Designing a minibinder against a PIN domain-containing protein

Our target is a PIN domain-containing protein, and the sequence we work with may be just one domain of it.

Here is the target: MNYLLDTHTFLWFLEGNENLSDDARFAIENPNNISFISIASIWEIAIKLNLGKLRLDIKLEELKSEILKNGFEILPLDFEHVIGLSNLEAIHKDPFDRIIISQAICEKCIIISRDSNFNLYKNVNLLW

And here is our starting design, a minibinder of 91 residues: SEEERRRLRAAMRLINSIVRRGQRRLEKEEREGGGRSEEEINERVKRLIIEAIREAFPDRREALDALLELAAMTDDPLVARLLREVYELLA

In silico complex, binder last:
Amino acid sequence: MNYLLDTHTFLWFLEGNENLSDDARFAIENPNNISFISIASIWEIAIKLNLGKLRLDIKLEELKSEILKNGFEILPLDFEHVIGLSNLEAIHKDPFDRIIISQAICEKCIIISRDSNFNLYKNVNLLW
Amino acid sequence: SEEERRRLRAAMRLINSIVRRGQRRLEKEEREGGGRSEEEINERVKRLIIEAIREAFPDRREALDALLELAAMTDDPLVARLLREVYELLA
């Protein structure tokens, strides 16, 4: 199974935060699953750290090492993902959420997110 | 060997999750005055690590090798210690 974590899900997993559902945690932990983190999530994290709106226990420079050591795949931004935004329903306003949704559709990933509004998109599969 | 490297990274993901949840539980026990000690929580964490490593590496020799490689991969002193203790228990 190919999963794409949203930004909150990724951070909750790294922290061991109990806000992460059991089903999400099991899916992310399973060695037979491929878990992706979007470069857009890393970009969002960088912005929020700079604005003082997010706290991490580790430095941003260390985040890449943590991603790779935990066997996450970093999903780069492709032109196809950007084109997919033009067909995306206007349900979410956050540009980071919107690009993550487009990436999941293009790459045929199941999104792991607590945001049940992802179910409103026609071609999105959601796990929580 | 690329397959094996992928399995090791996925196993580290599971192990880090187990240890971080144990740390969160210890913090909760200290905050709420619970009766569980750090030793009790770490013993439970080690048992969960044993289950995880055996599932990821069913062959005993591979499991032992994986534990050593995982202990070398982490720079978290607690994770490294717990992995070495699990190695000693299984060796």

The site is a patch of helices and loops, edged by strands. The binder meets it mainly with its first helix, facing target residues F13, G16, R25, I28 to P31 and N70 to F72. Every structure here is a model, and whether an edit strengthens, weakens or maintains binding is decided by computation, not measurement. Each trial edits the best design so far, which we call the parent.

Trial 1. L14N is predicted to be a large loss for binding. In the parent, this first-helix leucine lies against the target's E29; with asparagine, the model cannot place the binder reliably. A shorter, polar side chain may cover the glutamate's stem less well, and asparagine is also a poor helix former.

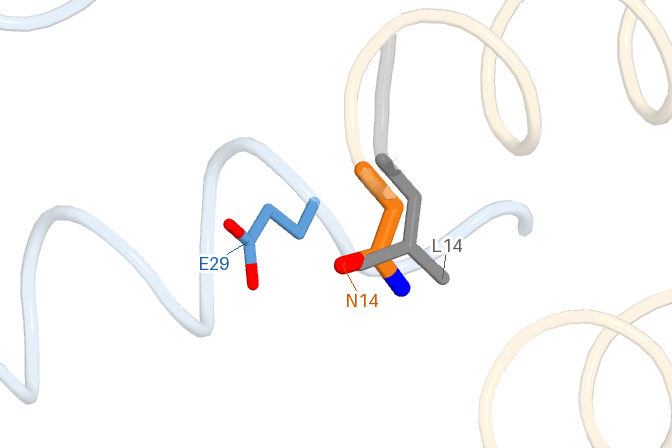
L14N beside target E29, with the old side chain in gray, the new one in orange and target residues in blue, as in all the close-ups. The close-ups each come from a single predicted structure, whose polar contacts are dashed; the text follows the consensus of the predictions, so the two can differ.

Trial 2. If we introduce A10S+L14D+R21M, what we expect to see is much looser binding. The parent's A10 rests on target P31, its L14 rests on target E29, and its R21 forms a salt bridge with E29. The variant has no dependable pose. Removing a positive charge and adding a negative one beside a glutamate looks unfavorable, but we cannot divide the blame.

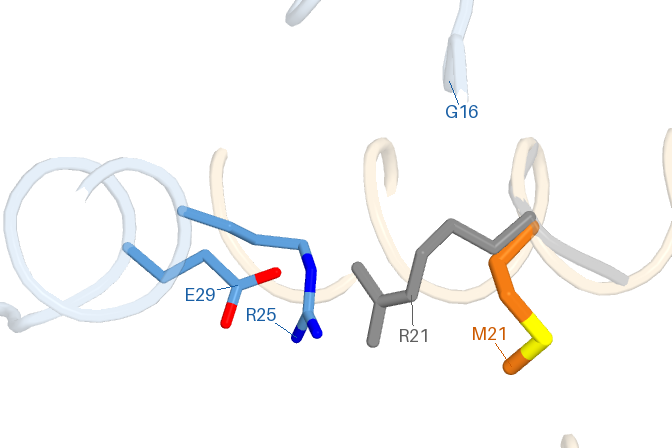
R21M with target G16, R25 and E29, the variant overlaid on the parent's pose.

Trial 3. With R9N, the binder's predicted hold on the target loosens. R9, on the first helix, only grazes the target from L68 to G71, yet the variant's placement becomes uncertain. Such light contact does not explain the result; perhaps asparagine weakens the helix.

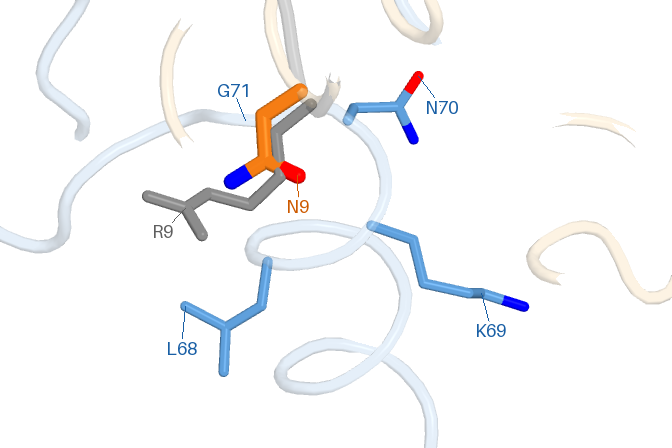
R9N near target L68, K69, N70 and G71.

Trial 4. R9D is a large loss for computed binding, and again no trustworthy pose emerges. Aspartate shares asparagine's poor fit to helices and also reverses the charge. That might account for the steeper fall, though the parent's faint contacts cannot tell us.

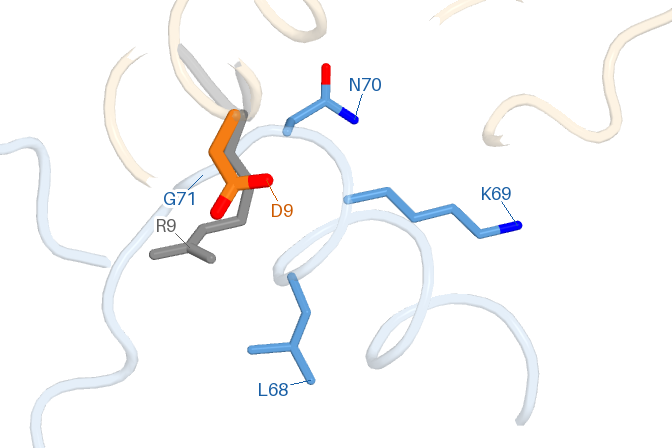
R9D near target L68 to G71, the variant overlaid on the parent's pose.

Trial 5. If we introduce R21K, the model gives us much looser binding. The binder's R21 lies along target G16 and R25, tolerating the nearby like charge while pairing with E29. Lysine keeps the charge, but the complex is no longer well defined. I infer that arginine's reach and its broad, flat guanidinium group matter here.

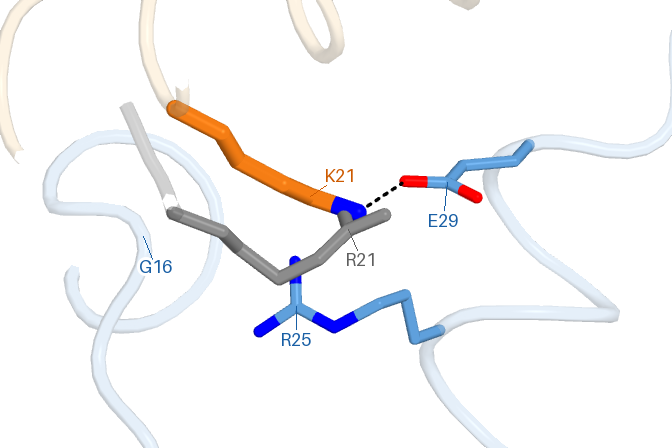
R21K among target G16, R25 and E29.

Trial 6. With R24N, the modelled hold tightens. Further along the first helix, arginine simply leaned on target G16 and N17. Asparagine hydrogen-bonds to the backbone of target E15 and G16, and the binder's R20 now settles against E15. A compact amide seems well suited to this exposed backbone, and R24N joins the parent.

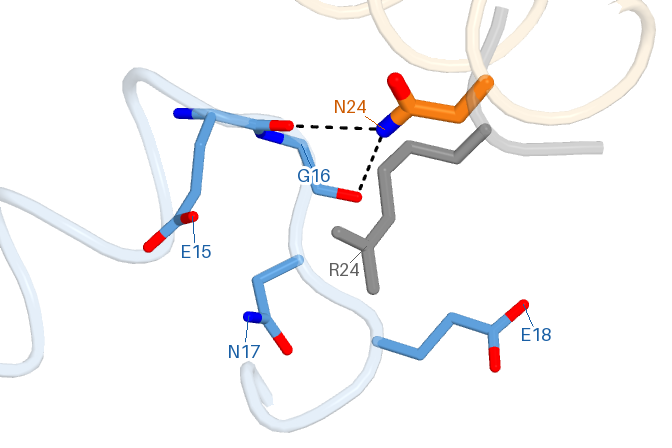
R24N beside target E15, G16, N17 and E18.

Trial 7. R9Y+L14R+N24R is a predicted loss for binding. Tyrosine makes firmer contact with target G71, and R14 adds a salt bridge to target E29. But position 24 trades its backbone hydrogen bonds for the old contact with G16 and N17, and the binder's R13 loses its bond to the backbone of target N30. Those losses may outweigh the additions, although no edit is isolated here.

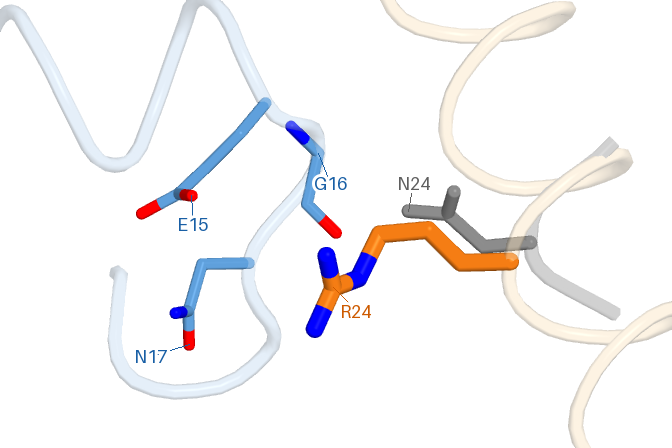
N24R beside target E15, G16 and N17.

Trial 8. If we introduce R21K again, now with N24 in place, we still expect much looser binding. The arginine's bridge to target E29 gives way to a complex the model cannot settle on. The improvement one turn away evidently does not make lysine an adequate substitute.

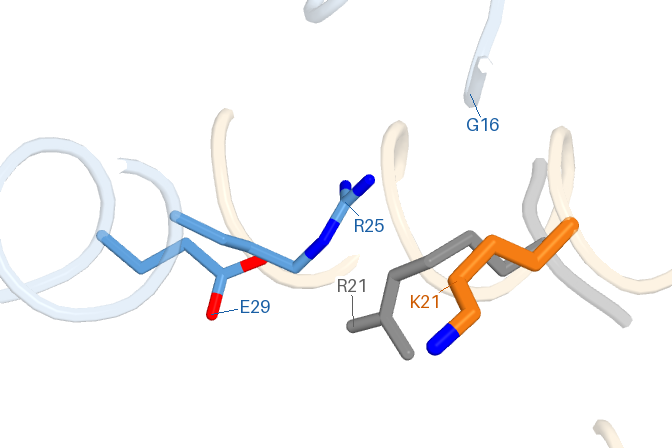
R21K with target G16, R25 and E29.

Trial 9. With R21W, the computed hold loosens sharply, leaving no reliable pose. Tryptophan offers a broad, flat surface that might lie against target G16 and R25, but it cannot form the salt bridge with E29. So flatness and bulk do not appear to be enough either.

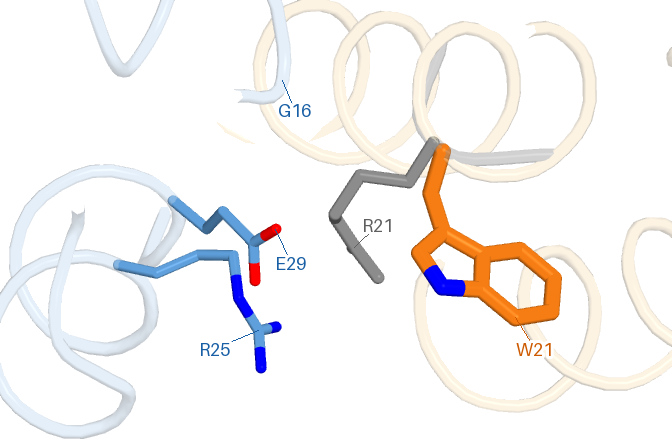
R21W near target G16, R25 and E29, the variant overlaid on the parent's pose.

Trial 10. R20N comes out as a large loss for predicted binding. The binder's R20 has rested against target E15 since trial 6, and without it the docking is uncertain. Asparagine is probably too short to keep that contact, and it offers no positive charge to complement the glutamate.

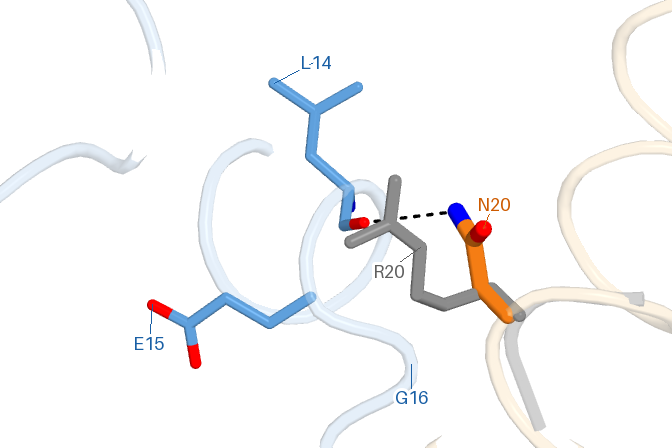
R20N beside target L14, E15 and G16.

Trial 11. If we introduce A11L, what we see in the model is tighter binding. This first-helix alanine scarcely reaches target P31, whereas leucine sits against it. An exposed proline ring is a small nonpolar surface, and covering it plausibly supplies the gain. We carry A11L forward.

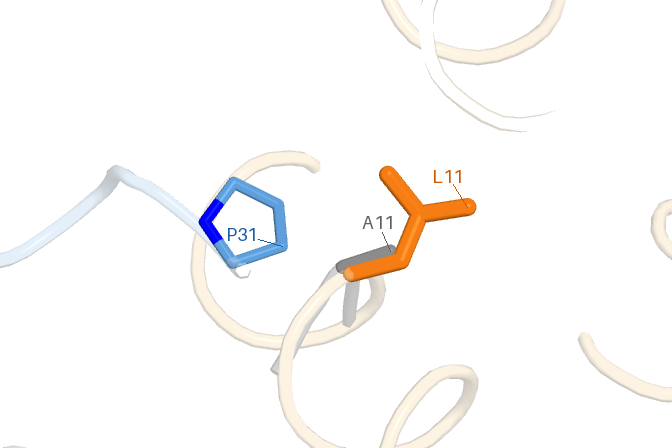
A11L next to target P31.

Trial 12. With A10W+L11M+R13M, the predicted hold becomes far looser, and the binder has no clear placement. In the parent, A10 and L11 touch target P31. The binder's R13 lies against target F13, I28, N70 and F72, and hydrogen-bonds to the backbone at I28, N30, N33, N70 and G71. Methionine cannot reproduce that network, and tryptophan may crowd the proline, but we cannot separate these effects.

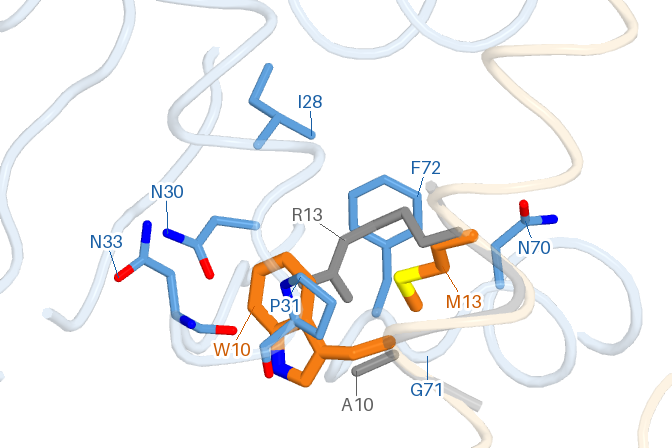
R13M and A10W with target I28, N30, P31, N33 and N70 to F72, the variant overlaid on the parent's pose.

Trial 13. R7F is a gain for modelled binding. Near the start of the first helix, arginine has no lasting contact with the target, while phenylalanine lies against target P31. Aromatic rings stack well on proline, which likely explains the benefit. R7F becomes part of the parent.

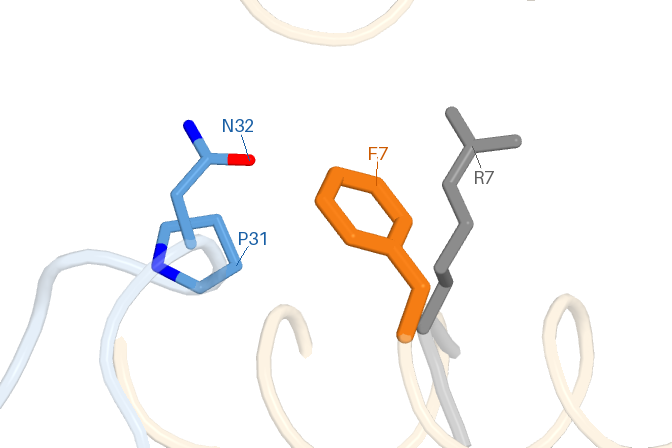
R7F beside target P31 and N32.

Trial 14. If we introduce S17M, we can expect much looser binding. The binder's S17 nestles against target F13 and E29 and hydrogen-bonds to the glutamate. With methionine, no convincing pose remains. It lacks the hydroxyl and is probably too large for this close approach.

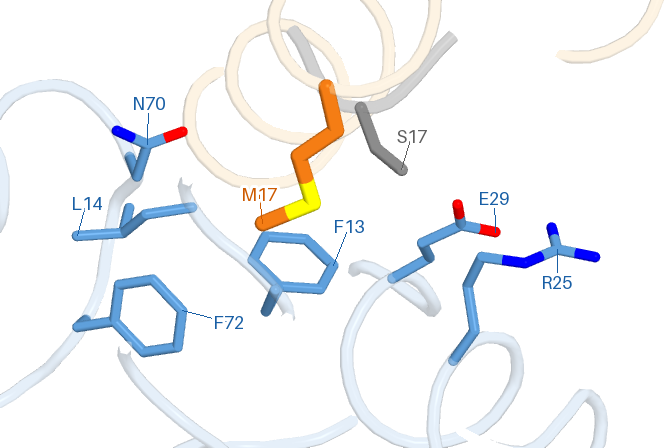
S17M among target F13, L14, R25, E29, N70 and F72, the variant overlaid on the parent's pose.

Trial 15. With L14M, the computed hold is essentially unchanged. Methionine lies against target E29 just as leucine does. Set beside the asparagine of trial 1, this suggests that the position needs a reasonably long carbon chain, whose exact shape matters less. The parent keeps its leucine.

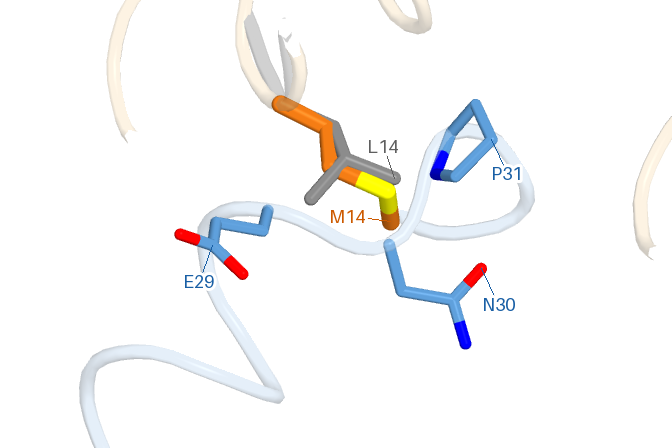
L14M near target E29, N30 and P31.

Trial 16. F7K is a loss for predicted binding. The phenylalanine's contact with target P31 disappears, and lysine, like the original arginine, finds no stable partner. That supports the idea that this position benefits from a nonpolar face over the proline.

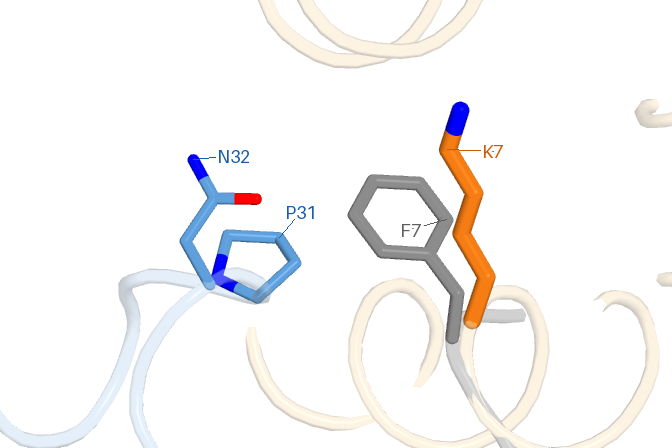
F7K beside target P31 and N32.

Trial 17. If we introduce R9Q+N16S+N24H, the prediction is much looser binding, with the pose left unresolved. Along with the lightly engaged R9, we replace the binder's N16, which hydrogen-bonds to target N70, and its N24, which bonds to the backbone of target E15 and G16. Serine may fall short and histidine may present the wrong geometry, but neither is tested alone.

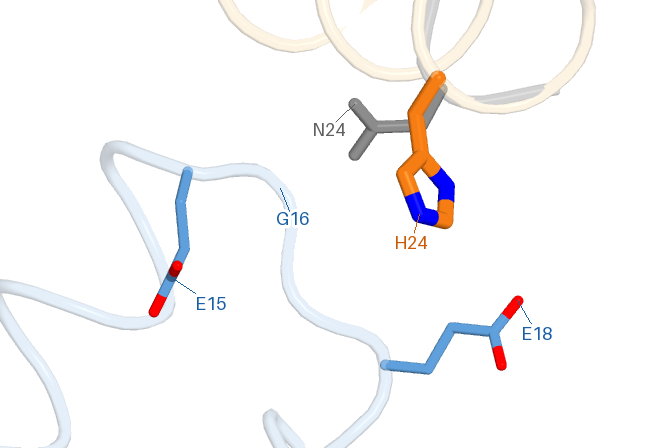
N24H near target E15, G16 and E18, the variant overlaid on the parent's pose.

Trial 18. With R21E, the modelled hold loosens greatly, and the binder cannot be placed with any certainty. Glutamate could in principle attract target R25, but it would repel target E29, the arginine's partner. Together with the lysine and tryptophan results, this points to a need for both arginine's charge and its shape.

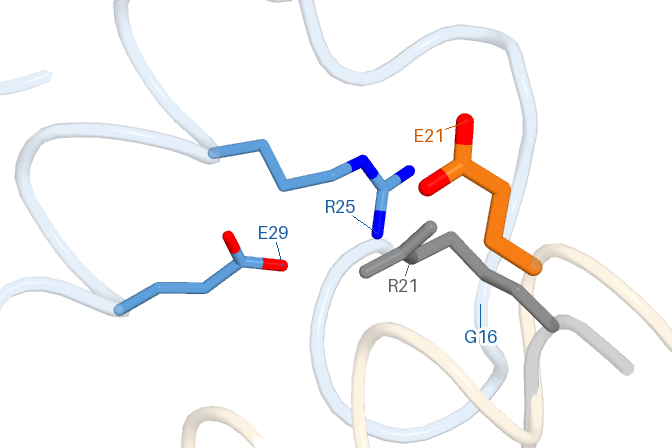
R21E with target G16, R25 and E29, the variant shown in close-up.

Trial 19. L11A+L14R+F57Y is a predicted gain for binding. Back as alanine, position 11 only brushes target P31, while R14 keeps leucine's contact with target E29 and adds a salt bridge. Binder loop position 57 has no persistent target contact before or after, and the binder's R13 loses its side-on contact with target I28. The new bridge is a tempting explanation, but L14R also appeared in the loss of trial 7 and is never tested alone. We keep all three edits.

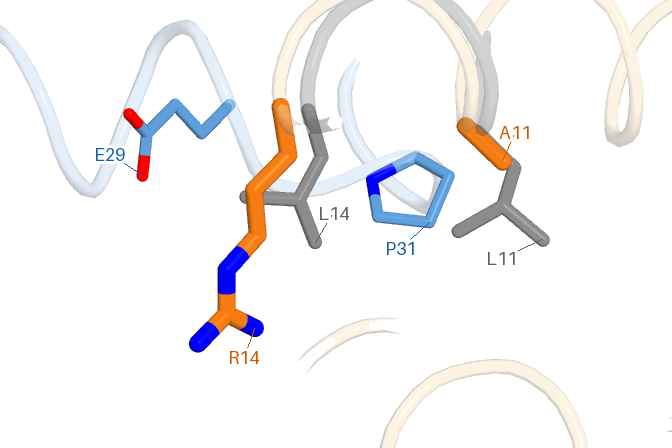
L14R and L11A beside target E29 and P31.

That variant is our best design overall. It differs from the start by R7F+L14R+R24N+F57Y, and it is predicted to bind far better, through a confidently modelled interface.

Here is its sequence: SEEERRFLRAAMRRINSIVRRGQNRLEKEEREGGGRSEEEINERVKRLIIEAIREAYPDRREALDALLELAAMTDDPLVARLLREVYELLA

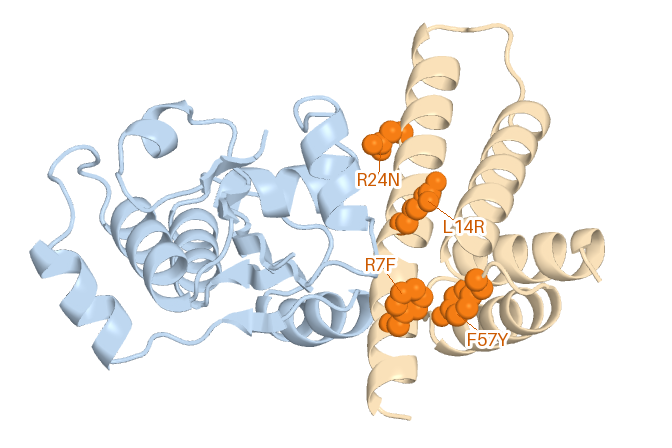
The whole final complex, with the target in pale blue, the binder in pale orange and the side chains that differ from the start as orange spheres.

So what does this target want? The predictions favor one helix laid across the site, with binder positions 17 and 21 gripping target E29: a small serine at 17 to hydrogen-bond, and specifically arginine at 21 to form a salt bridge. Binder position 14 suits a long side chain alongside, whether leucine, methionine or, in the best design, arginine. The binder's R13 reaches into the target's backbone around I28, N30, N33 and G71, and its N16 bonds to target N70, though both were changed only in combination.

At one end of the site, the models favor covering target P31 with a nonpolar group, here phenylalanine at binder position 7 with alanine at 10. Leucine at 11 helped earlier, but the best design does without it. At the other end, they favor asparagine at binder position 24 for the backbone of target E15 and G16, and arginine at 20 against E15. Around the rim, the binder's R6 and D75 pair with target E73 and K69, contacts that no trial probes.

The predictions argue against replacing the binder's R21, even with lysine, against bulk at 17, and against lysine or arginine at 7. They also disfavor asparagine at 9, 14 or 20 and aspartate at 9, so even a residue that hardly meets the target may not be free to change.